Side-chain swaps in a minibinder against an archaeal TFIIS-type domain-containing protein

The target was a TFIIS-type domain-containing protein from Candidatus Aenigmatarchaeota archaeon.

Target sequence: MTLEYITMREMENSKGEVKGRIRIMKTKEETSAMVDITCPECGYNEKRREEWREPFVTGLKMKQAFFLKCSKCAYSVKMLKLKKEAAKKAKAAKK

Starting binder sequence: QLPSFFEVVELIAERLVRENGSVTIEIKESKPNRLEFDVDLDSGESYRYYLHRKDDYYIIYVKKN

The two are predicted to dock like this:
């Protein structure tokens, strides 16, 4: 098993509370990634596989984003690559 | 009992997400006794980690990108 990529992010619910977490892990040998999600809105936790293609992975090769939905409630999220998140934060702080 | 490269990377990722709220790790080079990976944070900080496996311990170097 050859590890390729891990990303982990704490997730806020609609009230601004940090109640969720997403972990995505991809190996070279597999065409899908393991996704471990704790929904920040309803607390549902599950571990599942997502195919490494649309709709889960979207965008250009270097601009990948992940789209995930909760299996229990209406929560969904588009997770940008962290360099994109950092640039977005810097732009917002600039005003 | 020496953990695998995967277990070491997981421990590092867990610490970083706990400390910073986020982490991304990309493996850049993988050899039997050497692993290199990039770490990105939502602050914009980026680091290259170098793991060298010895018989009973790891040596870890970190360089800011």
């Amino acid at each position: 098993m050859t590890l390729e990529y891990i990303t982990m992010r704490e997730m806020e619910n609609s009230k601004g509370e940090v109640k969720g977490r997403i972990r995505i892990m991809k190996t070279k040998e597999e065409t899908s990634a393991m996704v471990d999600i704790t929904c920040p809105e309803c607390g549902y936790n599950e571990k599942r596989r997502e195919e490494w293609r649309e709709p889960f992975v979207t965008g250009l090769k270097m601009k990948q984003a992940f789209f995930l939905k909760c299996s229990k409630c209406a929560y969904s999220v588009k997770m940008l690559k962290l360099k994109k998140e950092a640039a977005k934060k810097a732009k917002a702080a600039k005003k | 009992q020496l953990p695998s490269f995967f277990e070491v990377v997981e421990l590092i990722a867990e610490r970083l997400v706990r400390e910073n709220g986020s982490v991304t790790i990309e493996i850049k080079e993988s050899k039997p006794n050497r692993l290199e990976f990039d770490v990105d944070l939502d602050s914009g900080e980026s680091y290259r980690y170098y793991l060298h496996r010895k018989d009973d311990y790891y040596i870890i170097y970190v360089k800011k990108n």

All structures and binding effects below are model predictions, and experiments might show otherwise.

The first mutant was F6S+V17G+R18Y. In the binder's first helix, F6 had rested against target M1, L3 and M25, V17 had touched target M8, and R18 had made no lasting contact. The combination was predicted to be severely damaging. S6 kept only target L3, G17 and Y18 merely grazed the target, and binder E14 lost its salt bridge to target R21. Reduced hydrophobic cover and a helix weakened by glycine may both have contributed.

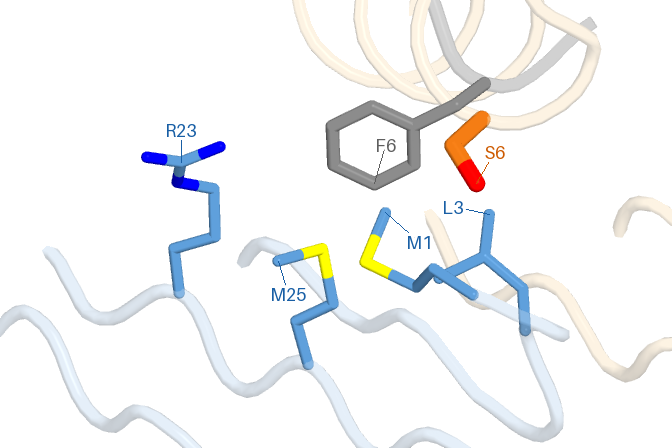
F6S with target M1, L3, R23 and M25, showing the old side chain in gray, the new one in orange and target residues in blue. The close-ups each come from a single predicted structure, whose polar contacts are dashed; only those that persist from model to model count as bonds in the text.

In E10I+I27V+S30H, the helix gave up E10, which had formed a salt bridge with target R23. On the binder's first strand, I27 had lain against target L3 and E4, pairing backbones with E4, while S30 had no steady partner. This mutant was predicted to improve binding and became the incumbent. V27 preserved the contacts of isoleucine, H30 reached target T2, and I10 brushed target I6, M8 and M25. The longer contact along the strand and a nonpolar residue near that hydrophobic patch may have outweighed the loss of salt bridges from binder positions 10 and 14.

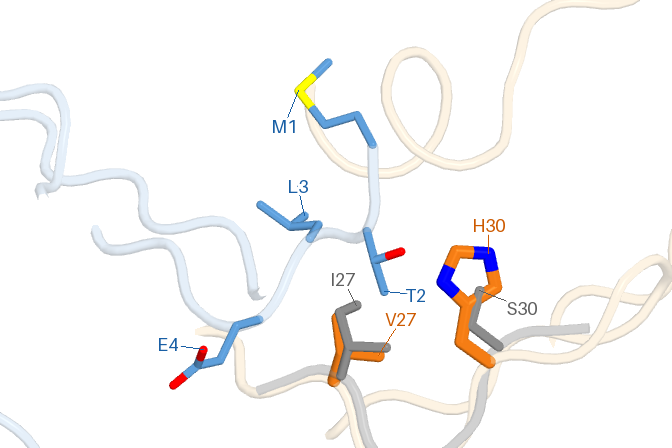
I27V and S30H beside target M1, T2, L3 and E4.

V9T+D42P altered a helix residue that touched target L3 and a loop residue that, in the incumbent, formed a salt bridge with target K83. The pair was predicted to be advantageous and was carried forward. The binder shifted on the target: T9 still met L3, P42 and S22 settled against L82, D40 reached K83, and S22 hydrogen-bonded to the backbone of target E10. Proline may have stiffened the loop in a useful position, although neither swap was tested alone.

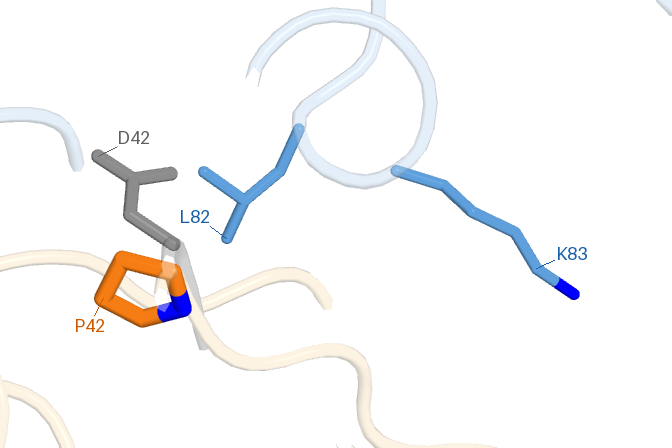
D42P with target L82 and K83.

E26V+V27I changed neighbors on the first strand, where E26 had leaned on target Y5 and V27 on target L3 and E4. It was predicted to impair binding. Both new residues kept those partners, but binder S22 lost its hydrogen bond and V23 its side-chain contact with target M8. The pairing may have been disturbed farther along the strand, though the local contacts offered no explanation.

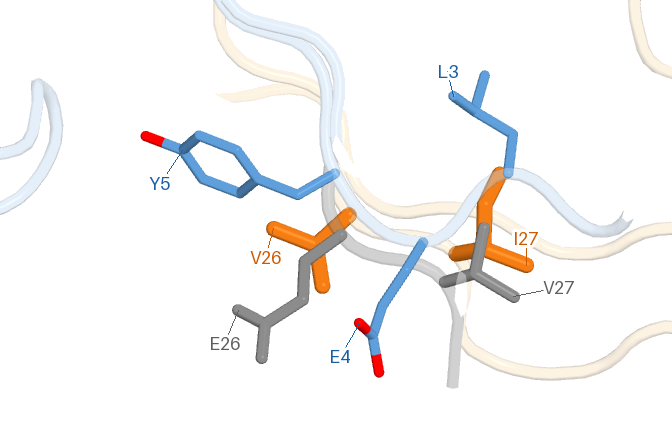
E26V and V27I alongside target L3, E4 and Y5.

F6L+S43A replaced the aromatic ring that covered target M1, L3 and M25, together with a loop serine that had no regular contact. The swaps were predicted to be harmful. L6 reached only target L3, A43 remained unengaged, and binder P42 left target L82. Reduced coverage by the helix or a change in the loop could have been responsible.

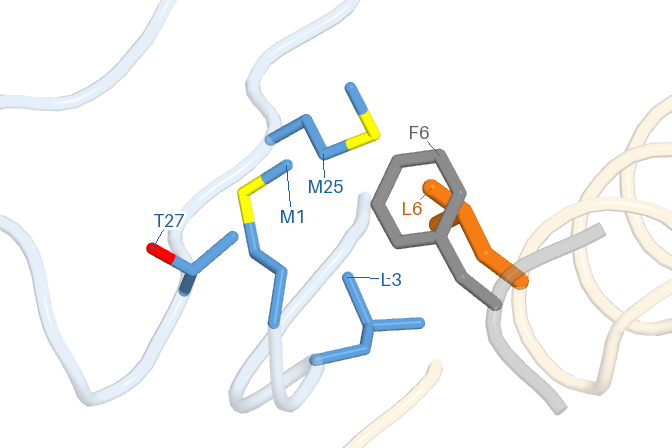
F6L with target M1, L3, M25 and T27.

I10V+I25T shortened two isoleucines. I10 had lightly touched target I6 and M25, and I25 had met target I6 through both its backbone and its side chain. A large impairment of binding was predicted. V10 behaved much like its predecessor, whereas T25 kept the backbone hydrogen bond but lost the side-chain packing, and binder A13 parted from target M8. A hydroxyl group was probably a poor fit in these nonpolar surroundings.

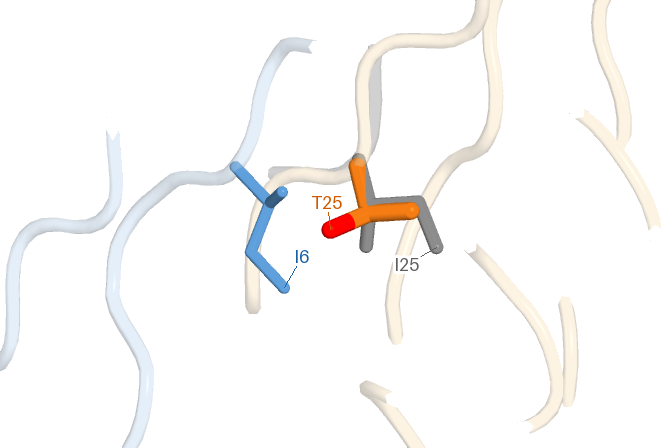
I25T next to target I6.

S22G+V23T acted on the start of the first strand. S22 had contacted target R9 and L82 and the backbone of target E10, while V23 had bonded to target T7 and M8 through its backbone and nestled against M8. The mutant was predicted to be damaging. G22 made only glancing contacts, and T23 retained the backbone bonds without the packing. Glycine may have loosened the strand, and threonine, although shaped like valine, placed a polar group near the methionine.

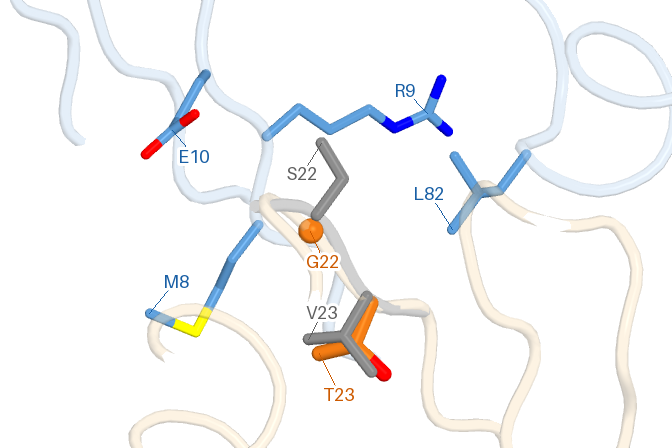
S22G and V23T with target M8, R9, E10 and L82.

V23A+I25Q removed the branched side chains that had lain against target M8 and I6, respectively. This was predicted to be very harmful. The backbone bonds survived and Q25 still touched I6, but A23 no longer packed against M8. Backbone pairing alone was apparently insufficient, perhaps because these side chains also stabilized the strand and buried nonpolar surface.

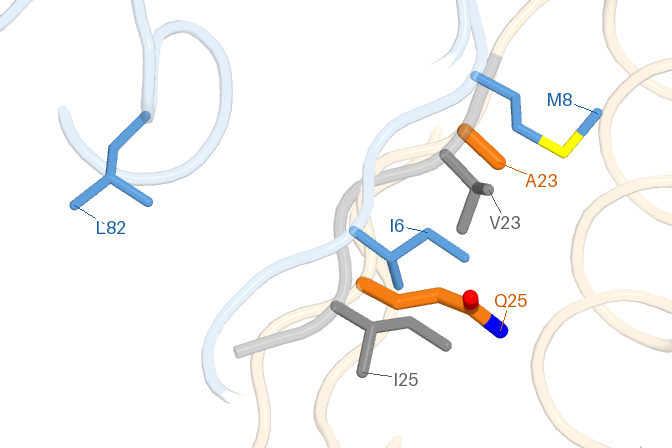
V23A and I25Q near target I6, M8 and L82.

F6S+V27I combined two swaps seen earlier, at the ring covering target M1, L3 and M25 and the valine facing target L3 and E4. Binding was predicted to be impaired. S6 touched only L3, I27 reproduced the contacts of valine, and binder D40 lost target K83. Both mutants that restored I27 had fallen behind, suggesting a preference for the smaller valine, although each had carried another swap.

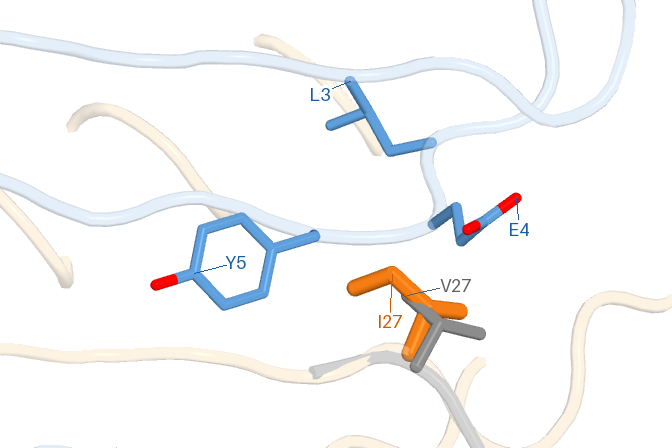
V27I with target L3, E4 and Y5.

In E14M+V23Y, the old helix glutamate had only skimmed target M8 and R23, and the old strand valine had packed against M8. The pair was predicted to be tolerated, with no clear gain or loss, and the incumbent was retained. M14 found no stable partner, while Y23 kept the backbone bonds and spanned target I6 and M8. Position 23 thus seemed to have room for an aromatic ring, though binder A13 lost its own contact with M8.

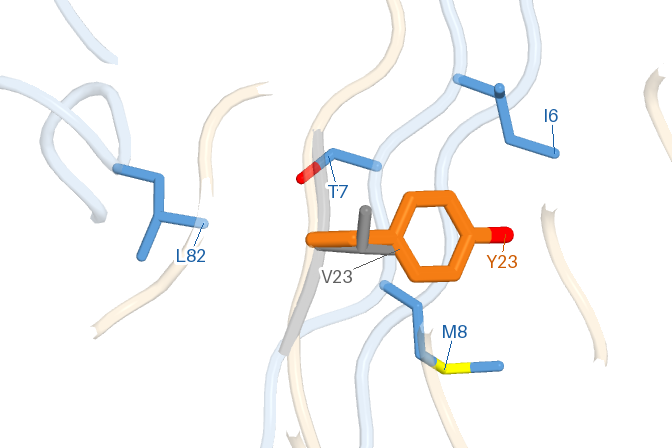
V23Y beside target I6, T7, M8 and L82.

F6S+T24D again removed the ring from target M1, L3 and M25, this time along with a strand threonine that had touched target Y5, T7 and L82 and hydrogen-bonded to T7. The mutant was predicted to be advantageous and replaced the incumbent. D24 formed a salt bridge with target R9 and hydrogen bonds to Y5, T7 and the backbone of L82, while S6 touched only L3. A short carboxylate suited this cluster of hydrogen-bond donors and positive charge. Since earlier mutants with F6S had fared worse, D24 was the likelier source of the gain, but it was not tested alone.

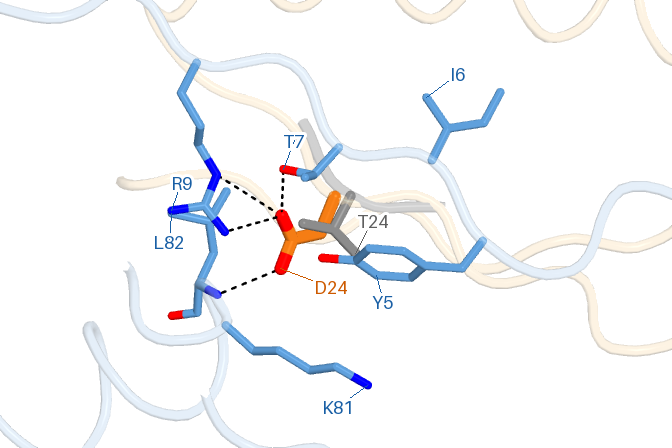
T24D with target Y5, I6, T7, R9, K81 and L82.

A13I+E14L+L41W introduced larger hydrophobic residues. In the new incumbent, A13 and E14 both touched target M8, E14 formed a salt bridge with target R23, and L41, on the second strand, grazed target L82. The set was predicted to impair binding severely. I13 met target I6 instead, L14 had no steady contact, and W41 added none. Binder G21 also lost its backbone bond to target E10. The extra bulk may have displaced the helix or strained the binder's fold.

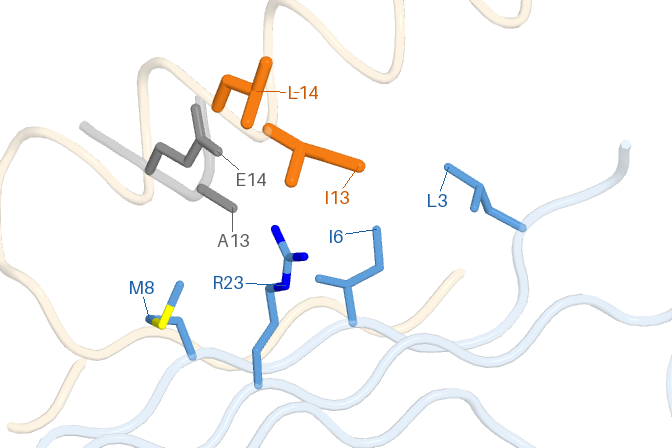
A13I and E14L near target L3, I6, M8 and R23.

S22A+I25V trimmed a serine lying against target R9 and L82 and an isoleucine whose backbone paired with target I6. These swaps were predicted to be harmless, but brought no real advantage and were not kept. Both residues preserved their contacts, and binder V23 regained packing against target M8. The serine hydroxyl appeared dispensable, and valine presumably supplied the branched, nonpolar character of isoleucine.

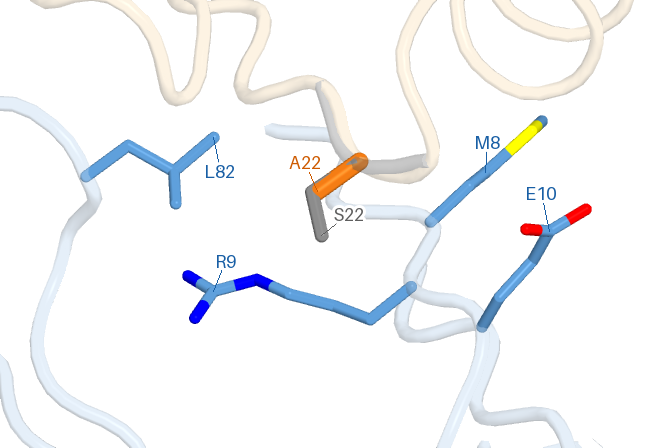
S22A with target M8, R9, E10 and L82.

V23S+D24Q+H30S altered the strand at its backbone bonds to target T7 and M8, its polar network around target R9, and its contact with target T2. The prediction was that this would be highly damaging. S23 kept the backbone bonds and Q24 still hydrogen-bonded to target Y5, R9 and L82, but the salt bridge and the side-chain bond to T7 disappeared. S30 scarcely reached T2. Loss of the charge was a plausible cause, as was serine's weaker support of the strand.

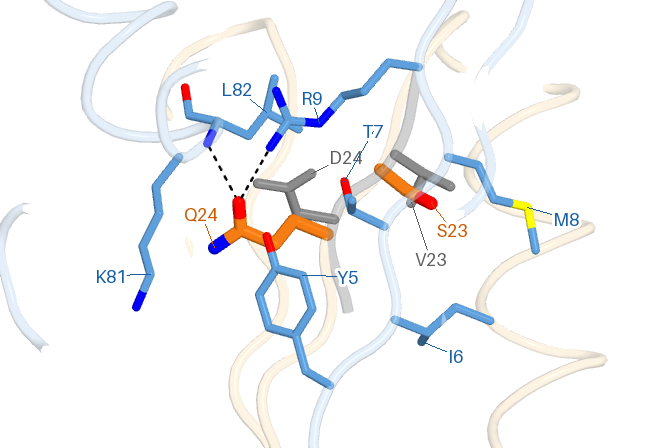
V23S and D24Q with target Y5, I6, T7, M8, R9, K81 and L82.

I25H+L41W placed rings where I25 had paired with target I6 and L41 had lightly touched target L82. It was predicted to be strongly harmful. H25 kept the backbone bond and packed against I6, and W41 stayed marginal, so the contacts did not explain the decline. Histidine may have been too polar for its site, or tryptophan, present in another poor mutant, too large for the fold.

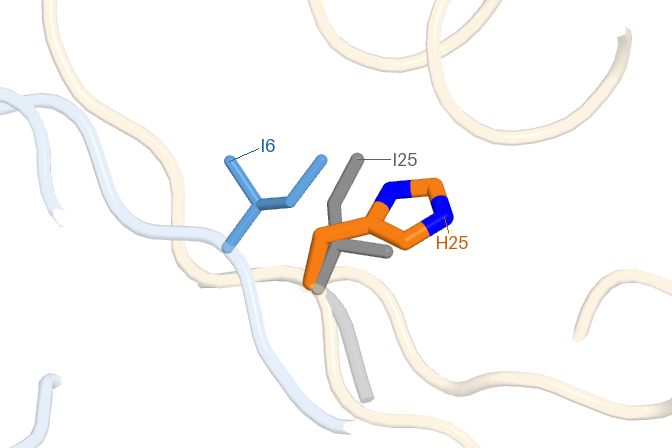
I25H next to target I6.

D56N+V62I changed a loop residue and a residue of the fourth strand, neither in steady contact with the target. The mutant was predicted to be tolerated without benefit, leaving the incumbent in place. N56 and I62 likewise stayed out of the interface, as might be expected of conservative swaps at these sites.

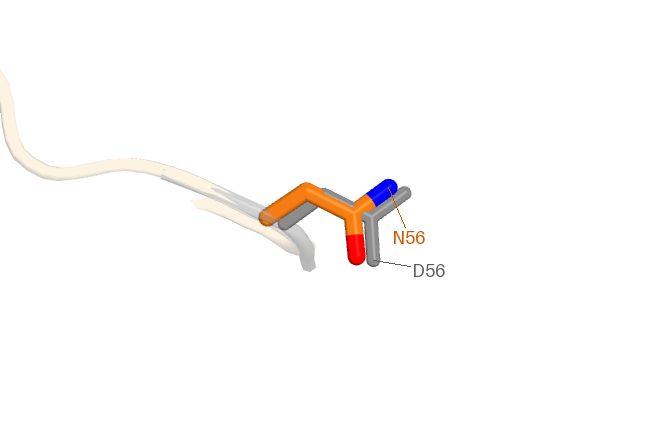
D56N, with no target residue close enough to be drawn.

V23S+D24L+I25Y replaced consecutive strand residues that had paired with target I6, T7 and M8 and supplied the salt bridge to target R9. It was predicted to impair binding greatly. No reliable bound arrangement emerged, so new contacts could not be assigned. Putting leucine at the polar site while removing both flanking branched residues probably undermined the strand pairing.

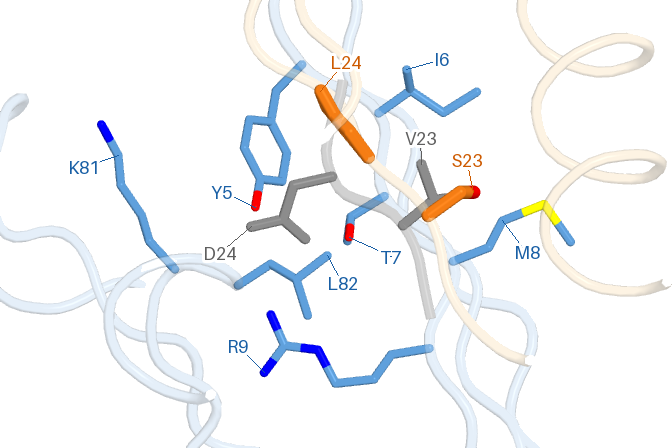
V23S and D24L with target Y5, I6, T7, M8, R9, K81 and L82.

The best design overall carried F6S+V9T+E10I+T24D+I27V+S30H+D42P. It was predicted to bind far better than the starting binder, with a confidently modelled interface.

Final binder sequence: QLPSFSEVTILIAERLVRENGSVDIEVKEHKPNRLEFDVDLPSGESYRYYLHRKDDYYIIYVKKN

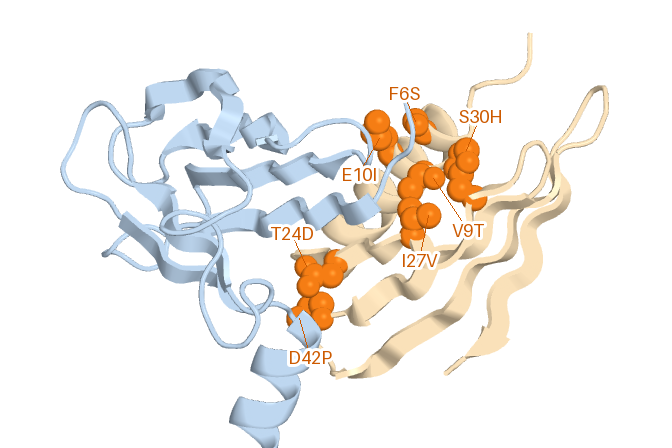
The final complex, with the target in pale blue, the binder in pale orange and side chains that differ from the start as orange spheres.

Taken together, the predictions favored a binder whose residues 21 to 27 paired backbones with the target from E10 to E4, with a helix covering target L3 and M8. Position 24 was best served by aspartate, facing target R9, Y5, T7 and the L82 backbone. Its neighbors favored hydrophobic side chains: valine or tyrosine at 23, and isoleucine or valine at 25. Serine or alanine suited position 22, and the improving mutants brought in I10, V27, H30 beside target T2, T9 and P42. The ring at position 6 could be spared when D24 was present.

The predictions disfavored mutants with glycine at 17 or 22, alanine, serine or threonine at 23, glutamine or leucine at 24, polar residues or rings at 25, isoleucine at 27, tryptophan at 41, or larger hydrophobic residues at 13 and 14 together. Because every mutant combined swaps, these preferences at individual positions remained inferences.